# Fitting a helical minibinder to an ApaG surface

A site made of β-strands and their adjoining loops poses a mixed chemical problem. A binder must cover nonpolar side chains while finding partners for the backbone and charged groups that it removes from water. Here the site belonged to the ApaG protein of *Sediminitomix flava*, and the binder was a helical miniprotein of 63 residues.

Target sequence: MYSSLCYQYYISTYTILANISEKNKNHQIENTISIKYSVETILTKLCNMVSAITNGVKVSVRAEYQPSYSDDKNQHHVFTYHIFIENNSEYTVQLLKRKWDISDSNGFQKVVAGEGVVGQQPTIEPGEGYQYVSGCNLRTNMGQMKGFYVMERMLDGHQFEVEIPAFNLIAPFKFN

Starting binder: QARALRRRIEELMRMLQRSGMSDSQKERVERLREKLKNASLEEMQIIRAILIAMFQENGIDVP

Computed backbone of the complex, before any changes:
Amino acid sequence: MYSSLCYQYYISTYTILANISEKNKNHQIENTISIKYSVETILTKLCNMVSAITNGVKVSVRAEYQPSYSDDKNQHHVFTYHIFIENNSEYTVQLLKRKWDISDSNGFQKVVAGEGVVGQQPTIEPGEGYQYVSGCNLRTNMGQMKGFYVMERMLDGHQFEVEIPAFNLIAPFKFN
Amino acid sequence: QARALRRRIEELMRMLQRSGMSDSQKERVERLREKLKNASLEEMQIIRAILIAMFQENGIDVP
């Protein structure tokens, strides 16, 4: 419930700020950025969002259980996770690869690795961000995901791993 | 954009169908098609994420 509301506020606010920033290229751009940071702080406190920073690249994750797309009777629990990547380094970086370690509370574990995210290899300039939503299914109502991205600095081609902080996948309606 | 996301979702559904679907997945995809008809942009992002998870169930990378 809180996750759904926080997600809605975050997306709506970010979209509004992006549109205002595009229309206004002067003094008001700094005010828009300040409002964005304030909203992000509030959303982090209200949402169960976890973050990690690697070489100035911040990765934040919020997971949400999707009850209307899940079927507990058939042990099919659907989760979405929203990724927010913010490049606070001085370098333009490109996301090249991802690796996920997925754990289900029944002991099942899976590794998902590949090129890009959601079919993209975004280039993220200093001060910019990139966000996407993806999904994970579990047989139980509890699990965990963690991993890393491989990113490349466009200036010199240096590749480095960016931590994806571990986050829990928990259905809010526990069945005892 | 909403139109581009809808086209991507339909493409993912076609690719998943060609790769092979379980009976459970076929039923879930049909329910997703129904929800897609009047889906908001946010709902379309959820639908796409669920389809991506189905590729992962099948051990197939999403292009």

All structures and binding effects described here were computed, and only experiments could confirm them.

In the starting model, the binder's helix 3 lay against the target strand running from V133 to N137, while helix 2 met target Y69 and H76. Each step mutated the reference, meaning the best binder design up to that point.

## Step 1. A49→L, Q56→E and P63→R

Binder A49 rested against target V133 and S134, Q56 touched V112 and made a backbone hydrogen bond with K110, and P63 grazed G119. With A49→L, Q56→E and P63→R together, the design was expected to be a much weaker binder. No reliable bound arrangement emerged, and the damage could not be assigned to any one mutation.

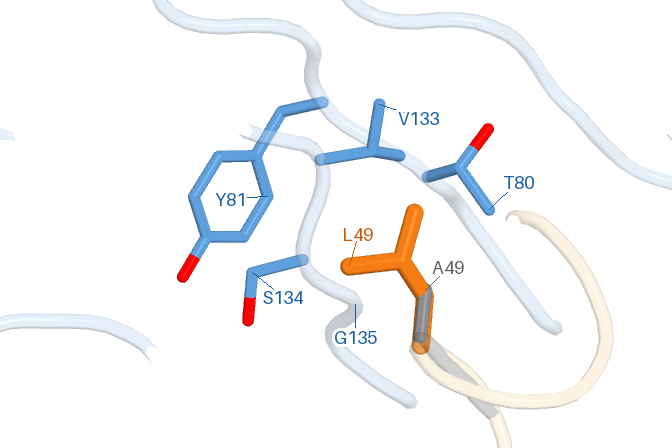
A49→L is overlaid on the earlier pose near target T80, V133 and S134, with the old side chain gray, the new one orange and target residues blue. In every panel, a dashed line is a polar contact in that particular model; the description keeps to bonds found in a majority of the models.

## Step 2. A49→S

A49→S added a hydroxyl to the alanine that faced target V133 and S134. The predicted effect was negative. Serine touched only S134, while binder A53 lost target G135 and Q56 lost its bond with K110. The spot probably offered little room or reward for a polar group.

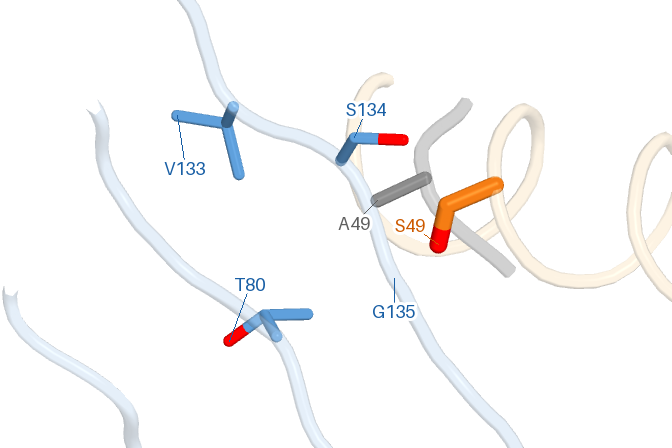
A49→S is shown beside target T80, V133, S134 and G135.

## Step 3. A49→V

A49→V placed a branched, nonpolar side chain where alanine met target V133 and S134. This was predicted to weaken binding. Valine contacted S134 and G135, and the binder shifted, bringing its I46 to target T80 but losing the same A53 and Q56 contacts as in step 2. Since polar and nonpolar replacements both fared worse, size seemed the likely constraint.

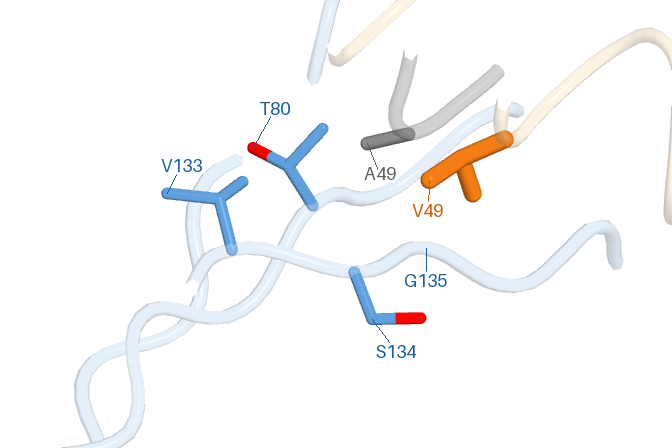
A49→V is shown with target T80, V133, S134 and G135.

## Step 4. M54→L

M54→L replaced a helix 3 methionine that only brushed target N137. The predicted effect was positive, and this design became the reference. Leucine had no lasting contact with the target, but the binder repositioned. Its S24 gained a hydrogen bond to target D71 and its R31 one to the backbone of S68, while Q56 and E57 lost theirs to K110 and N137. The benefit was presumably indirect, perhaps arising from packing between the binder's helices.

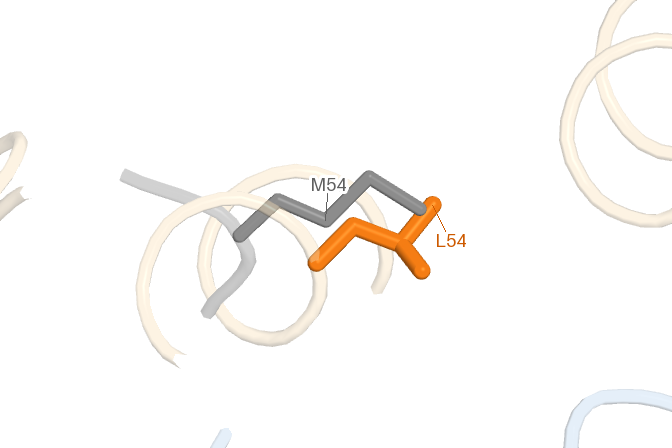
M54→L is shown with no target residue near enough to draw.

## Step 5. A53→H

Binder A53 sat against target G135 and C136. A53→H was predicted to weaken binding greatly. Histidine touched and hydrogen-bonded to target N137, but the binder moved, losing the new S24 and R31 bonds and bringing its E42 near the like-charged target E64. The ring probably could not fit where a methyl group had let helix and strand lie close together.

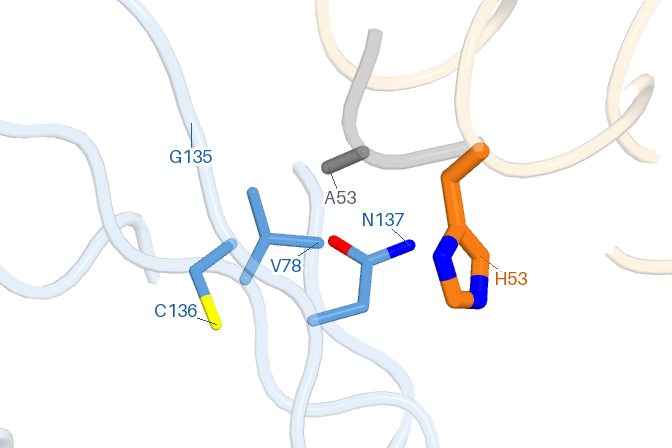
A53→H is shown near target V78, G135, C136 and N137.

## Step 6. P63→K

P63→K changed the binder's terminal proline, which lightly touched target R98, E115, V118 and G119. The variant was expected to be a far weaker binder. It could not be placed confidently on the target, so repulsion between lysine and R98 remained only a plausible explanation.

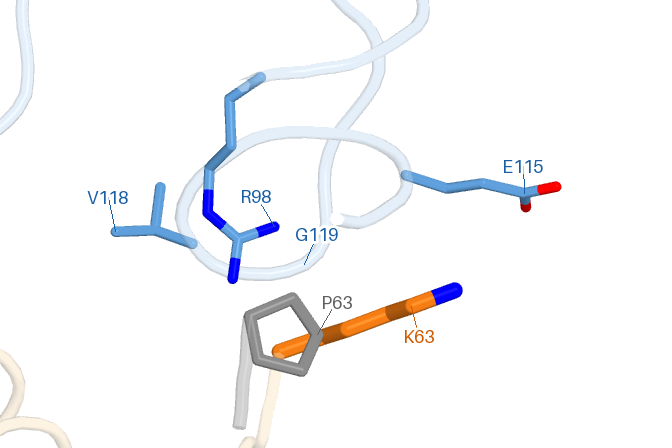
P63→K is overlaid on the earlier pose beside target R98, E115, V118 and G119.

## Step 7. R28→V, A49→H and I50→K

R28→V removed an arginine that lay against target Y69 and hydrogen-bonded to H76. Alongside it, A49→H altered the contact with V133 and S134, and I50→K the contact with Y69 and V78. The predicted effect was strongly negative, and no convincing complex formed in the model. Crowding at position 49 or a buried charge at 50 could have contributed, as could the missing arginine.

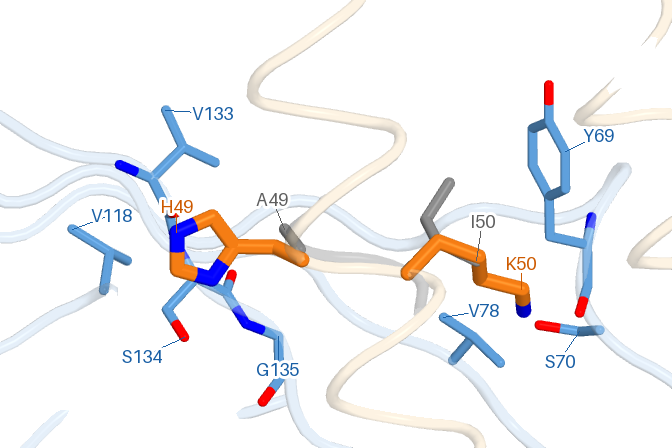
A49→H and I50→K are overlaid on the earlier pose near target Y69, V78, V133 and S134.

## Step 8. R28→L, L32→Q and R48→M

Binder R28 engaged target Y69 and H76, L32 also leaned on Y69, and R48 covered V118. Combining R28→L, L32→Q and R48→M was predicted to weaken binding sharply. In a shifted pose, L28 met target H76, Q32 scarcely reached Y69, and M48 had no stable target partner. Poorer coverage of both Y69 and V118 was a likely cause.

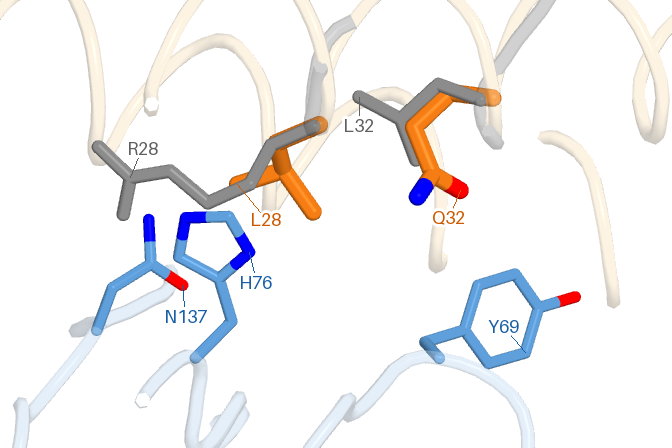
R28→L and L32→Q are shown near target Y69, H76 and N137, with the old binder overlaid on the new pose.

## Step 9. D61→Y

D61→Y replaced an aspartate in the binder's tail that touched target V112. The resulting design was expected to be a much stronger binder and became the reference. Tyrosine lay against both K110 and V112; elsewhere, binder A49 gained target T80 and K35 left Y69. An aromatic ring probably covered the valine and the lysine's hydrocarbon stem better than a short carboxylate could.

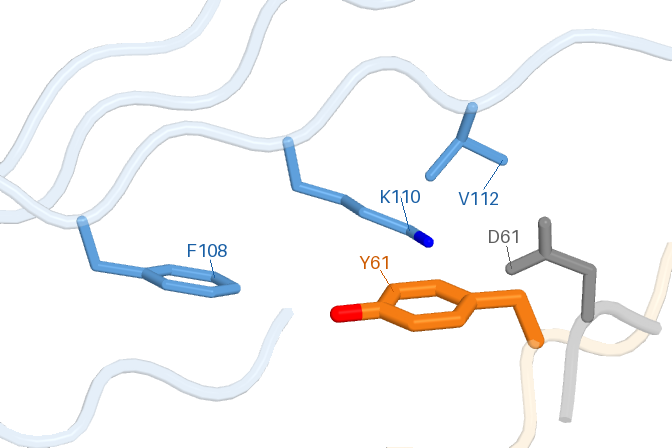
D61→Y is shown beside target F108, K110 and V112.

## Step 10. R48→N

R48→N shortened the helix 3 side chain that rested on target V118. The predicted effect was large and negative. Asparagine hardly reached V118, although binder R8 now touched it. Arginine's long stem appeared to supply useful packing, though its charge may also have mattered.

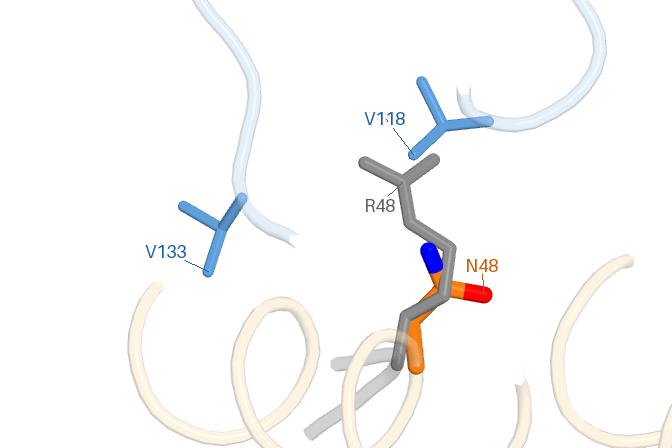
R48→N is shown with target V118 and V133.

## Step 11. I46→K, R48→Q and Y61→D

Binder I46 skimmed target T80, R48 met V118, and Y61 spanned K110 and V112. Together, I46→K, R48→Q and Y61→D were predicted to weaken binding severely. The pose changed: K46 touched target Q66, Q48 only grazed V118 and V133, and D61 formed a salt bridge with R98. That ion pair apparently could not repay the loss of the tyrosine and of the contacts from binder S24 and R28 to target D71 and Y69.

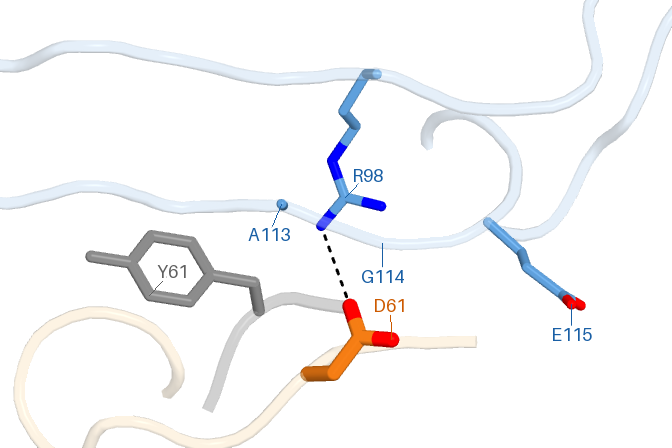
Y61→D is shown near target R98, A113, G114 and E115, with the old binder overlaid on the new pose.

## Step 12. V29→L, R31→K and P63→Q

Binder V29 had no persistent target contact, R31 engaged Y69 and the S68 backbone, and P63 brushed R98, V118 and G119. The set V29→L, R31→K and P63→Q was predicted to strengthen binding, and all three entered the reference. L29 still made no steady contact, and K31 preserved the arginine's interactions. Q63 nestled against target R98 and the V117–G119 loop, hydrogen-bonding to R98 and the backbones of E115, V118 and G119. An amide both donates and accepts hydrogen bonds, which plausibly suited this loop, but its contribution was not isolated.

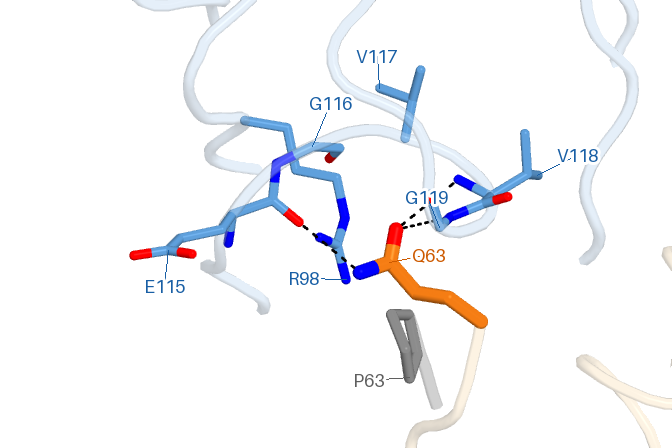
P63→Q is shown beside target R98 and residues E115 through G119.

## Step 13. L36→F

L36→F enlarged a helix 2 residue that had no regular contact with the target. Predicted binding was essentially unchanged, and the reference kept leucine. Phenylalanine likewise found no target partner, which probably explained the tolerance, although binder K31 lost its packing against target Y69.

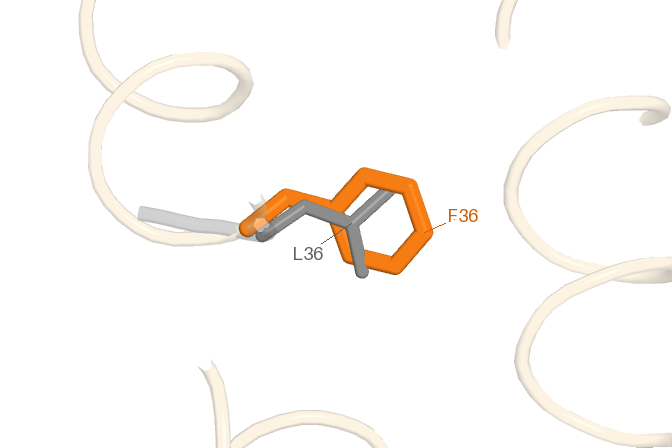
L36→F is shown without target residues, none being close enough to draw.

## Step 14. R48→I, A49→Q and E57→Q

Along helix 3, R48 touched target V118, A49 met T80, V133 and S134, and E57 lay against H76 and N137. With R48→I, A49→Q and E57→Q, the design was expected to be a much weaker binder. No dependable pose was found. The result agreed with the earlier sensitivity of positions 48 and 49, but revealed little about 57.

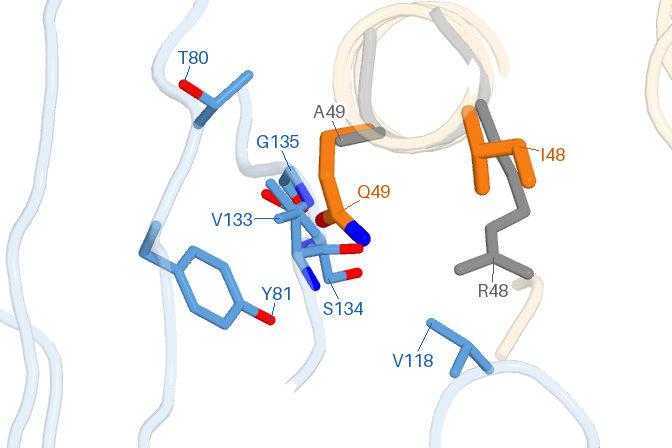
A49→Q and R48→I are overlaid on the earlier pose near target T80, V118, V133 and S134.

## Step 15. L32→A, Y61→D and Q63→P

L32→A trimmed a side chain touching target Y69. Y61→D removed the tyrosine that now hydrogen-bonded to target K110 and covered V112, and Q63→P removed the amide engaging R98 and the nearby loop. The predicted effect was negative. A32 made only glancing contact with Y69, D61 retained V112, and P63 kept a backbone hydrogen bond with G119. Each reduced contact may have shared in the loss.

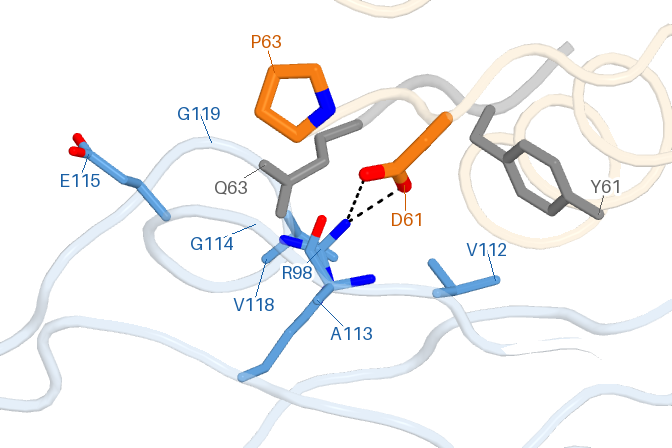
Q63→P and Y61→D are shown with target R98, V112, E115, V118 and G119.

## Step 16. R28→L, E57→D and Q63→Y

Binder R28 lay on target Y69 and hydrogen-bonded to its backbone, E57 touched H76 and N137, and Q63 held R98 and the nearby loop. R28→L, E57→D and Q63→Y were jointly predicted to weaken binding greatly. L28 kept only the packing on Y69, D57 hydrogen-bonded to N137, and Y63 rested on E115 and G119 without glutamine's hydrogen bonds. Binder S24 also lost target D71. The net loss of polar interactions offered a likely explanation.

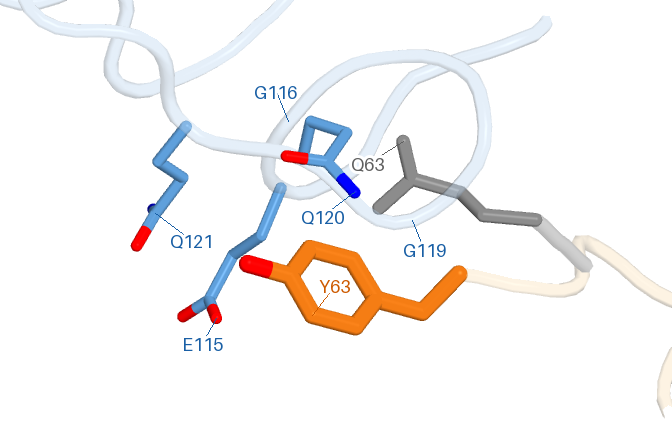
Q63→Y is shown near target E115, G116 and G119, with the old binder overlaid on the new pose.

## The resulting design

The best design was the reference from step 12, carrying V29→L, R31→K, M54→L, D61→Y and P63→Q. It was expected to be a far stronger binder than the starting design, and its interface was modelled with confidence.

Final binder: QARALRRRIEELMRMLQRSGMSDSQKERLEKLREKLKNASLEEMQIIRAILIALFQENGIYVQ

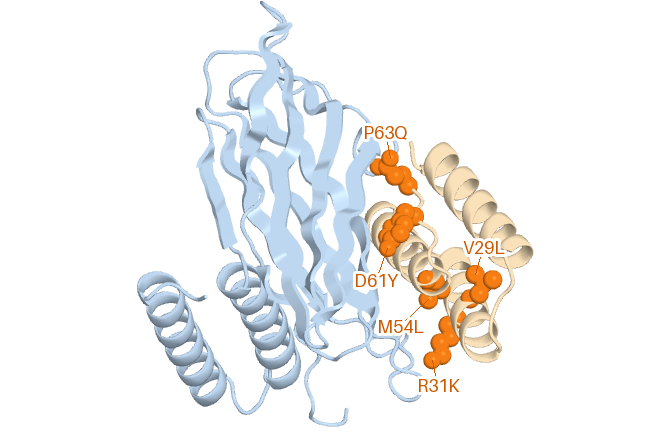
The final complex is shown with the target pale blue, the binder pale orange and the side chains that differ from the start as orange spheres.

## What this target wants from a binder

Against the target strand from V133 to C136, the predictions favored alanine at binder positions 49 and 53, with a long arginine at 48 reaching target V118. Leucine was preferred to methionine at 54, apparently for indirect reasons.

In the binder's tail, they favored tyrosine at 61 against target K110 and V112, the clearest gain from a single mutation. Glutamine at 63 appeared to suit target R98 and the neighboring backbone, although it was only tested alongside other changes.

Around target Y69, the favored design used R28, K31, L32 and I50 for packing, while S24, R28 and K31 hydrogen-bonded to the target's S68–D71 loop. None of these positions was mutated alone, so their individual importance remained uncertain.

The predictions argued against larger side chains at 49 or 53, a shorter one at 48, a positive charge at 63, and combinations that stripped contacts from target Y69.